# A nanobody on a bacterial monooxygenase

## The starting design and how it sits

We begin with a nanobody of 115 residues, modelled against the antibiotic biosynthesis monooxygenase of a Gemmatimonadaceae bacterium. Nothing here is measured in a laboratory: every structure and every effect on binding is a computed prediction.

Here is the target: MIVVVSRFRVANGMEESVRRAFIERPHRVDRAPGFLGVEALTDREDPTIFYLVTRWTDVESFEEWYGSDEHQRSHALIPDGLKLDAGWTAVRYLLPVDSEGHEEELP

And here is the starting binder: EVQLVESGGGLVQTGDSLRLSCAASGSIDSIPVWAWFRQAPGKQRELVARVLSARSIHYADFAKVRFTISRDTAKQTVYLQMSSLRPEDTAVYYCAVRLVFLTYWGQGTQVTVSS

This is the structural model for those sequences.
Amino acid sequence: MIVVVSRFRVANGMEESVRRAFIERPHRVDRAPGFLGVEALTDREDPTIFYLVTRWTDVESFEEWYGSDEHQRSHALIPDGLKLDAGWTAVRYLLPVDSEGHEEELP
Amino acid sequence: EVQLVESGGGLVQTGDSLRLSCAASGSIDSIPVWAWFRQAPGKQRELVARVLSARSIHYADFAKVRFTISRDTAKQTVYLQMSSLRPEDTAVYYCAVRLVFLTYWGQGTQVTVSS
Repeated sequence: MIVVVSRFRVANGMEESVRRAFIERPHRVDRAPGFLGVEALTDREDPTIFYLVTRWTDVESFEEWYGSDEHQRSHALIPDGLKLDAGWTAVRYLLPVDSEGHEEELP
Repeated sequence: EVQLVESGGGLVQTGDSLRLSCAASGSIDSIPVWAWFRQAPGKQRELVARVLSARSIHYADFAKVRFTISRDTAKQTVYLQMSSLRPEDTAVYYCAVRLVFLTYWGQGTQVTVSS
């Protein structure tokens, strides 16, 4: 399993529109091969900062989705004219520490 | 902002090869999806190729045999190697990069293939 965290910051005051777009998203990713889950989060102190935490069976499944037309269409509600702070934008591939299936780590 | 600058277009003859380059300015700290599109006069813009990683590359059917997309991550640059060019490859070629969900476009570079 791989966790992919996307972090971005809205630069032009459109954060409420972005928040609404994620609430109303068309859920296209829910059918993507290898998809396990998504959480869309904002920073508690700074509403311009967003995190998308996604979980996948493997890197190949994520990359197939991320590079696809379906990914682009899943963000169709994102408002025109949105600007992000490009220096803040990051995508990270993360490994779960406690999900390797070691019996020592299970209750 | 990310800005994209294409280069390498020009006038060539049928059967020639041409290498397009596209460099991004500004810092990219995400996993970019690079792509080349083309638009011939009077036609809709169409995907030529896109690349996310060495194992995640897609080509349009017309490009599968004759074109190769590649990237240099350290230089923030994507390339399109075009071989065995034909008159129907004549178009403006656009570089694009998608970061998370926003797509940035270059200005385009003209490729003209004469008979």

Numbering runs sequentially along each chain, without an antibody scheme.

The binder's CDR1 lies along a target strand, with D29 forming a salt bridge to target R92 and I31 resting on V91 and Y93. CDR2 meets a helix, where binder L52 and S53 contact target E63 and binder R50 reaches G67 and D69. In CDR3, R98 hydrogen-bonds to target Y66 and H71, while F101 sits in a largely hydrophobic pocket lined by target F8, H75, I78, L82 and L84.

Each trial applies one or two swaps to the best binder so far, which we call the incumbent.

## The strand, the helix and the pocket

Trial 1 makes D29->W and V100->W, and the binder is predicted to grip the target more loosely than the incumbent does. The swaps remove the salt bridge to target R92 and replace a compact valine lying against target S6. The model cannot place the variant with confidence, so crowding by tryptophan is only a guess. We keep neither swap.

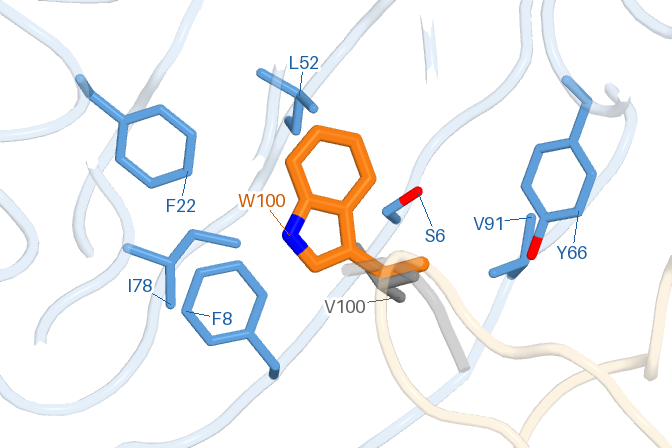
V100->W near target S6, F8 and Y66, with the old side chain gray, the new one orange and target residues blue. In every panel, a dashed line is a polar contact in that particular model; the text goes by what most predictions agree on, which may be fewer bonds.

Trial 2 pairs R50->K with L102->S, and the predicted grip is looser than before. Binder R50 engages target G67 and D69, and binder L102 covers target L82 and L84. Lysine keeps the charge but has fewer hydrogen-bonding options, while serine gives up hydrophobic surface. No reliable pose emerges to show which matters, and the starting design stays.

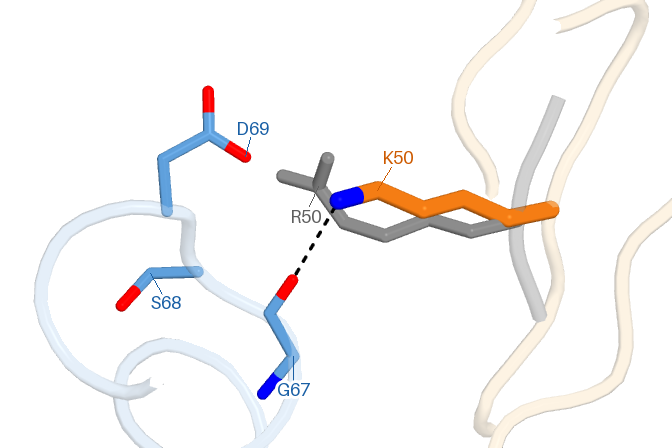
R50->K beside target G67, S68 and D69.

Trial 3 brings D29->S and P32->N, following which the binder is expected to bind more tightly. Serine gives up the bonds to target R92 and settles against A90. Asparagine only grazes target Y66, where proline had no steady contact, and binder R98 gains a backbone hydrogen bond to Y66. Perhaps a smaller residue and a freer backbone let CDR1 seat better, though we cannot divide the credit. Both swaps enter the incumbent.

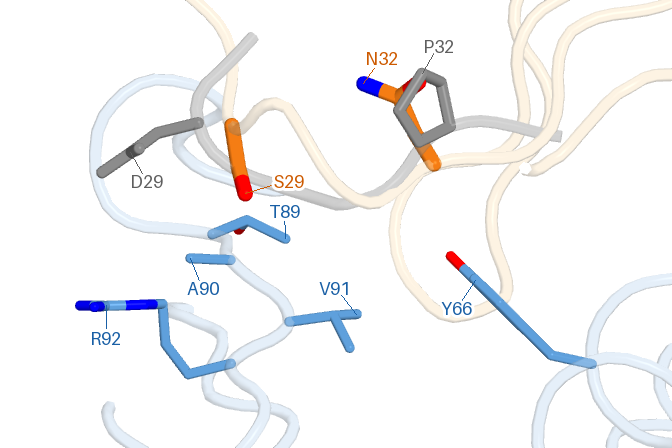
D29->S and P32->N with target Y66, A90, V91 and R92.

## The helical face and the rim

In trial 4, under R50->Q and L52->H, the modelled interaction is disfavoured. Glutamine lets go of target G67 and D69 and bonds to the backbone of E63. Histidine leaves the helix for target V91 and Y93, and binder S53 loses its bond to E63. The binder has shifted, and the new contacts apparently do not repay the old ones. The incumbent stands.

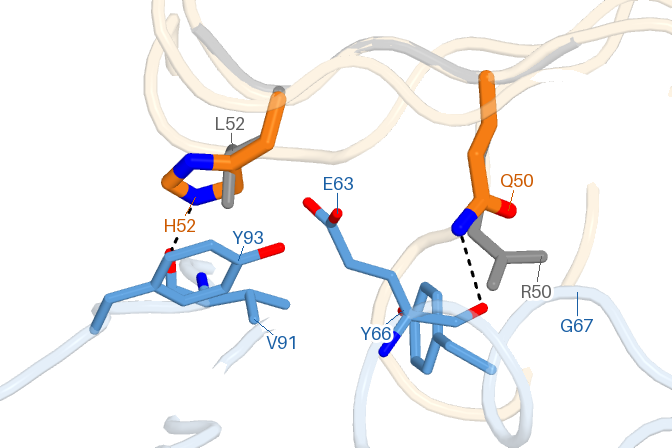
L52->H and R50->Q near target E63, G67, V91 and Y93, with the old binder laid onto the new pose.

Trial 5 is S27->D with Y104->W, and its predicted consequence for complex formation is a large loss. Both original residues only brush the target loop around A86, and the variant has no dependable pose. An acid near target D85 could be repelled, but such light contacts do not explain so large a drop. Both swaps are discarded.

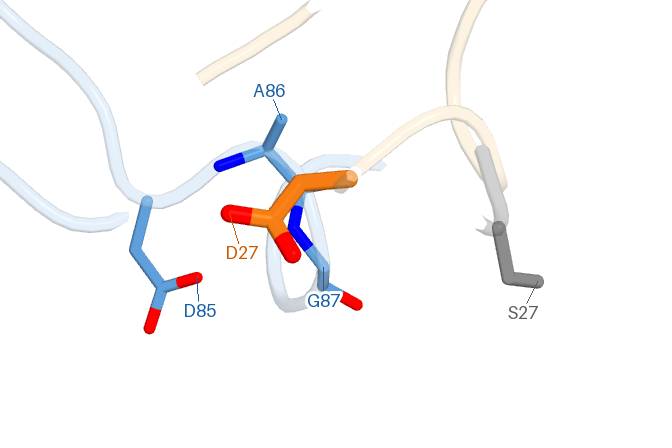
S27->D near target D85, A86 and G87, with the variant laid onto the earlier design's pose.

Trial 6 makes R98->K and L102->I, and relative to the incumbent the computed interaction is stronger. Lysine keeps the hydrogen bonds to target Y66, adds packing against it and bonds to H71, while leaving Q72. Isoleucine rests on target L84 just as leucine did. Elsewhere, binder L99 reaches target A86, and binder R50 loses its salt bridge. The slimmer lysine may fit better between Y66 and H71, but neither swap is tested alone. We carry both forward.

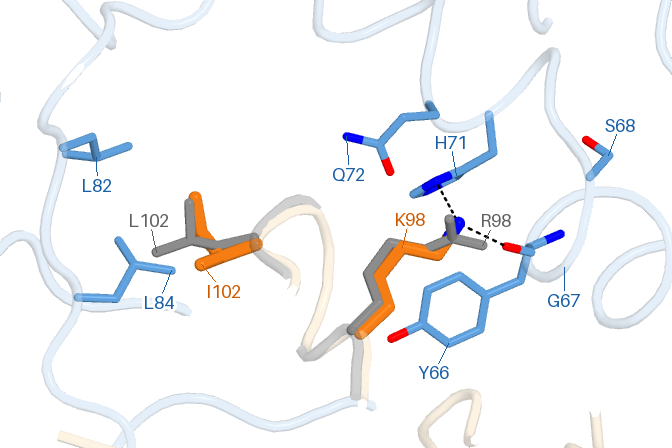
R98->K and L102->I among target Y66, H71, Q72, L82 and L84.

In trial 7, once S53->H and Y104->I are made, the binder is predicted to hold the target far more loosely. Binder S53 donates a hydrogen bond to target E63, and a histidine ring may not fit that spacing. Binder Y104 only skims target L84 and A86, though it could support its own loop. Without a trustworthy pose these remain conjectures, and we keep the incumbent.

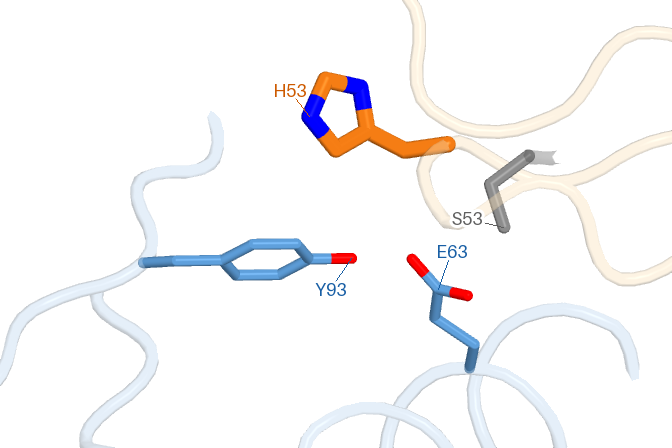
S53->H near target E63 and Y93, with the variant laid onto the earlier design's pose.

## The pocket and the surrounding surface

Trial 8 combines S27->N and F101->L, and the modelled grip is looser than before. Asparagine stays at the fringe, as serine did. Leucine remains in the pocket, reaching target F22 but losing L84, and binder K98 loses its hydrogen bonds to target Y66. A broad aromatic ring may hold CDR3 in place better than leucine can. Neither swap survives.

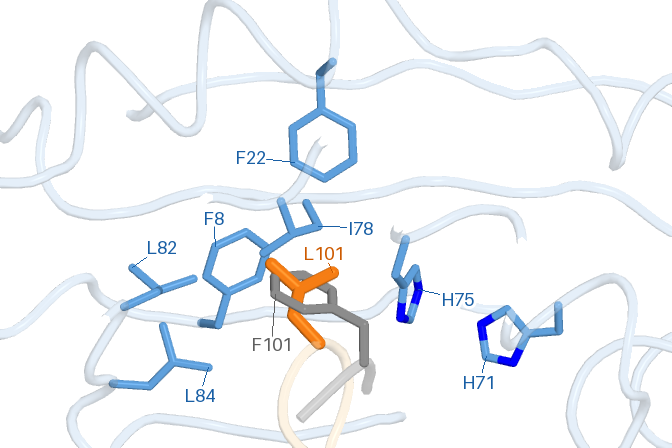
F101->L among target F8, F22, H75, I78, L82 and L84.

Trial 9 introduces N32->M and R55->I, after which the binder is expected to bind much less tightly. Methionine hardly meets target Y66, much like asparagine. In the incumbent, binder R55 forms a salt bridge with target E60, whereas isoleucine can only lean against it. Putting a hydrocarbon beside that acid plausibly contributes, and binder K98 also loses its backbone bond to Y66. The incumbent is unchanged.

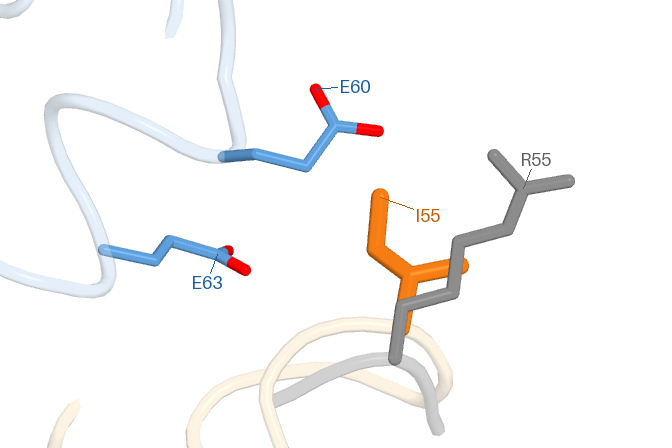
R55->I beside target E60 and E63.

In trial 10, under S29->K and I102->Y, the predicted interaction is strongly disfavoured. In the incumbent, S29 touches target A90 and bonds to the backbone of V91, while I102 lies on target L84. Lysine would bring a positive charge near target R92, and tyrosine needs more room than isoleucine. Either could interfere, but the variant's placement is too uncertain to tell. We drop both.

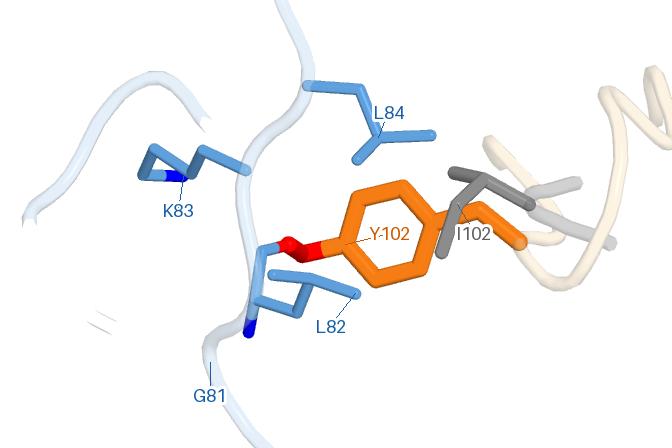
I102->Y beside target L82, K83 and L84.

Trial 11 makes S53->T and F101->L, and the computed result is a loss in binding. Threonine keeps a hydroxyl yet fails to keep the hydrogen bond to target E63. Leucine again trades target L84 for F22, and binder K98 again loses its backbone bond to Y66. The repetition points toward phenylalanine being the better fit, although leucine is never tried alone. The incumbent stays.

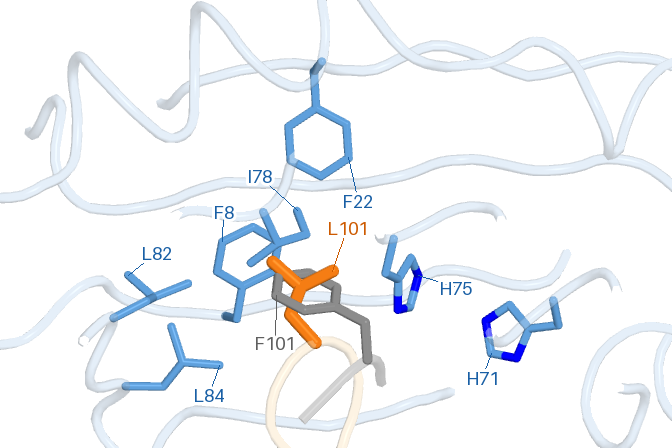
F101->L in the pocket formed by target F8, F22, H75, I78, L82 and L84.

## CDR2 at the helix, CDR1 at the strand

Trial 12 is L52->F alone, and relative to the incumbent the predicted interaction is weaker. Phenylalanine touches target E63 and Y66, as leucine does, but its neighbours suffer. Binder S53 loses its bond to E63, I31 comes off target Y93, and V33 comes off target G67. The ring seems to prop the surfaces apart, and we set it aside.

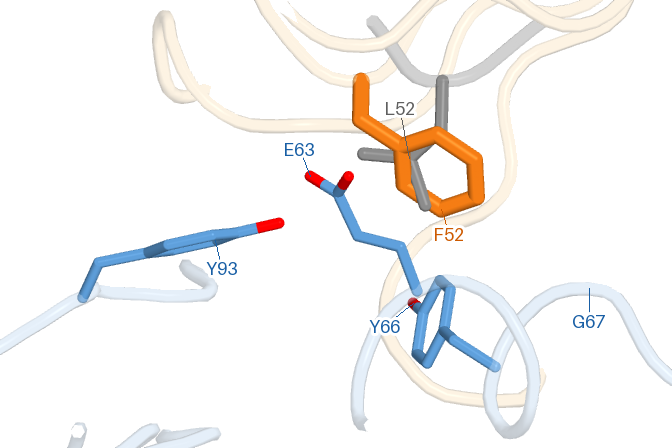
L52->F with target E63, Y66, G67 and Y93.

In trial 13, once S29->Y is made, the binder is expected to grip more loosely than the incumbent. Tyrosine still touches target A90, but it gives up the bond to V91 and engages A86 and G87. Meanwhile binder I31 loses target V91 and Y93. Bulk here appears to draw CDR1 toward the target loop at the expense of hydrophobic packing on the strand. Serine stays.

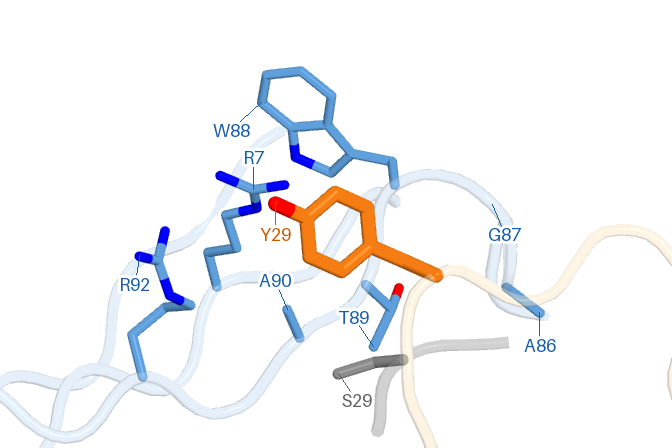
S29->Y near target A86, G87, A90 and R92, with the old binder laid onto the new pose.

Trial 14 makes S27->G, and the modelled grip is again looser. Glycine forms a backbone hydrogen bond with target G87, which serine only brushes, and binder S29 bonds to target A86 and T89. Yet S29 leaves A90, and binder I31 once more comes off target V91 and Y93. Extra hydrogen bonds seem a poor exchange for that packing, so the swap is not kept.

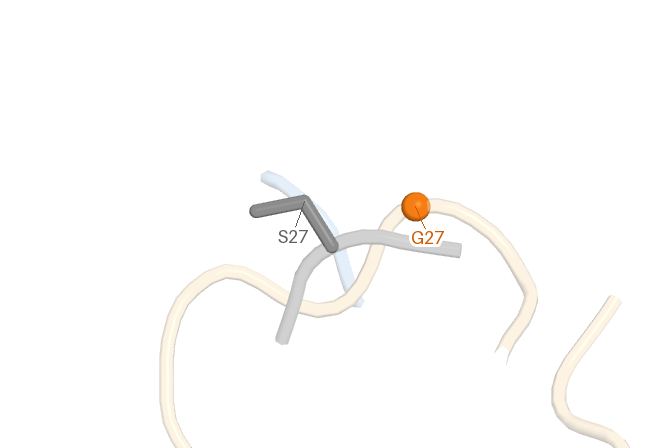
S27->G with the old binder laid onto the new pose and no target residue close enough to be drawn.

Trial 15 joins L52->M to L99->F, following which predicted binding is much less tight. The original leucines lie against the target, L52 on E63 and Y66, and L99 on A86 and T89. Both replacements reach farther and might crowd those surfaces, but the model settles on no convincing pose. We retain the incumbent.

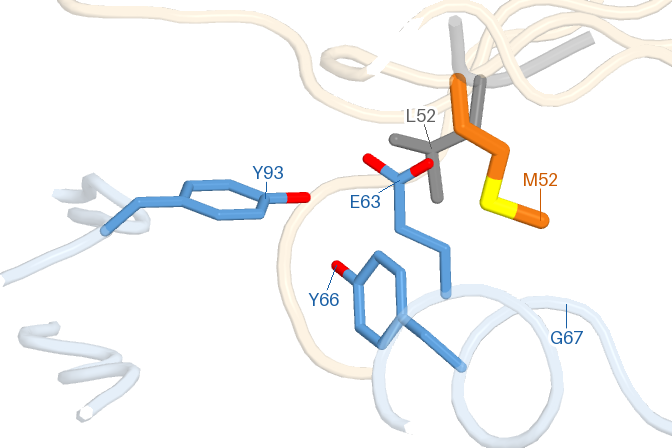
L52->M near target E63, Y66, G67 and Y93.

In trial 16, under L52->V, the computed interaction is favoured. Valine keeps contact with target E63 and gives up Y66. Binder S56 gains a hydrogen bond to target E64, while binder L99 slips off target A86. A shorter side chain may let CDR2 sit closer to the helix, which fits the poorer showing of the histidine, phenylalanine and methionine variants. Valine joins the incumbent.

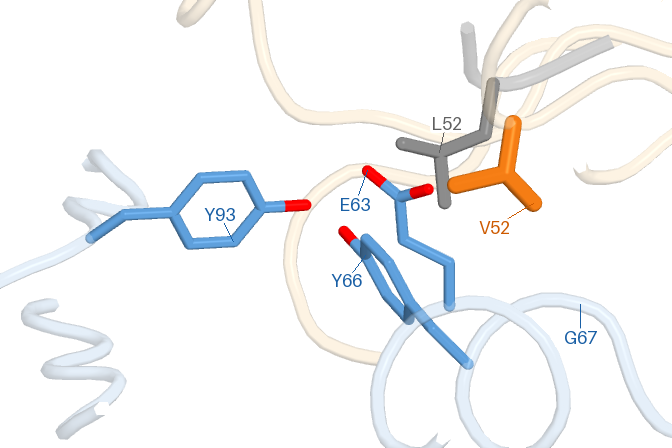
L52->V beside target E63, Y66, G67 and Y93.

Trial 17 is I31->F with T103->W, and the predicted consequence is a large loss. Phenylalanine keeps target V91 and Y93 but loses R92. Tryptophan packs against and bonds to target Q72, which threonine scarcely reaches. However, binder S29 loses its hold on the strand, and binder S56 its bond to target E64. The added bulk may unseat these small residues, though we cannot say which swap does it. Neither is kept.

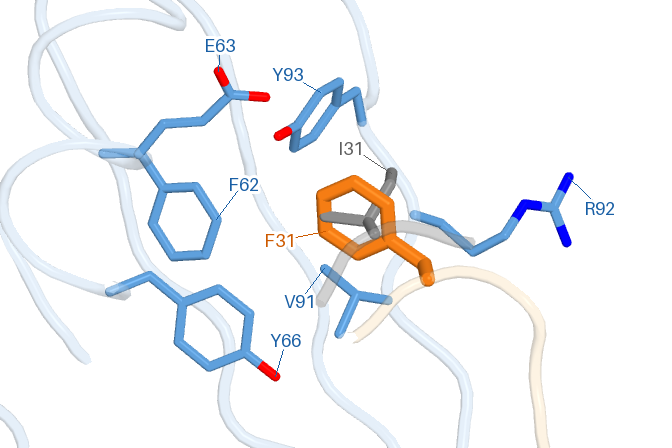
I31->F near target Y66, V91, R92 and Y93.

Trial 18 makes S30->D and A54->E, and the predicted interaction is neither appreciably stronger nor weaker. Neither position has a steady target contact before or after, so the new acids probably face solvent. The incumbent remains.

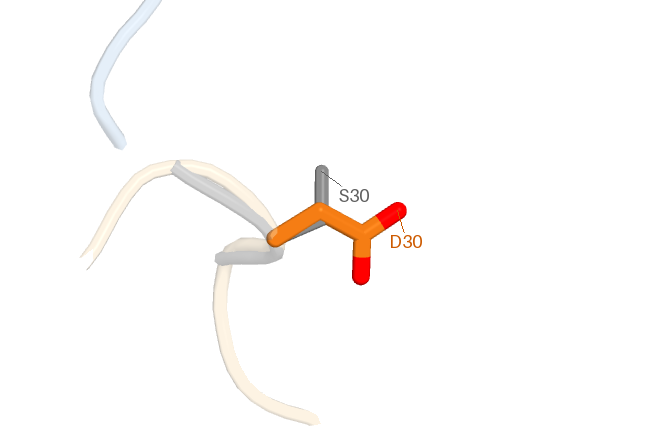
S30->D, with no target residue close enough to be drawn.

## What this target wants

The best design overall comes from trial 16 and carries D29->S, P32->N, L52->V, R98->K and L102->I. It is predicted to bind far better than the start, with moderate confidence in its modelled interface.

Here is its sequence: EVQLVESGGGLVQTGDSLRLSCAASGSISSINVWAWFRQAPGKQRELVARVVSARSIHYADFAKVRFTISRDTAKQTVYLQMSSLRPEDTAVYYCAVKLVFITYWGQGTQVTVSS

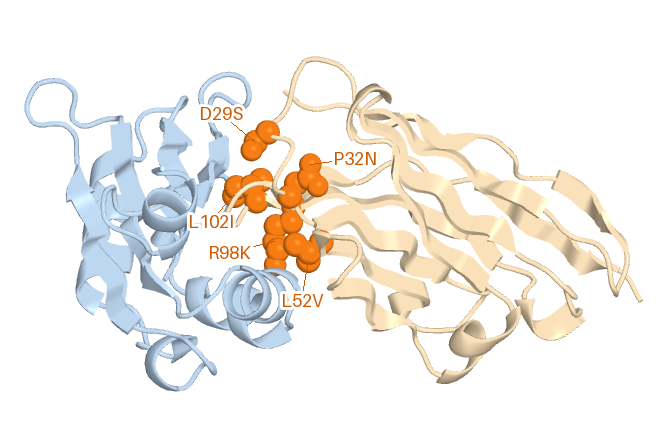
The whole final complex, with the target pale blue, the binder pale orange and side chains that differ from the start as orange spheres.

In CDR3, the predictions favour aromatic F101 in the hydrophobic pocket, with compact V100 and I102 beside it. They also favour K98, whose long stem and polar tip lie against target Y66 and H71.

In CDR2, they favour small residues against the helix: V52 and S53 at target E63, and S56 at E64. Arginines at binder positions 50 and 55 suit the acidic target residues D69 and E60. In CDR1, they favour a small serine at 29 and branched, hydrophobic I31 on target V91 and Y93, with V33 against Y66 and G67.

The predictions argue against bulky rings at binder positions 29 and 52, and against swaps that pull CDR1 off the strand toward target A86 and G87. Those warnings and the preference for V52 rest on single swaps, while the other preferences come from paired swaps or modelled contacts and are less certain.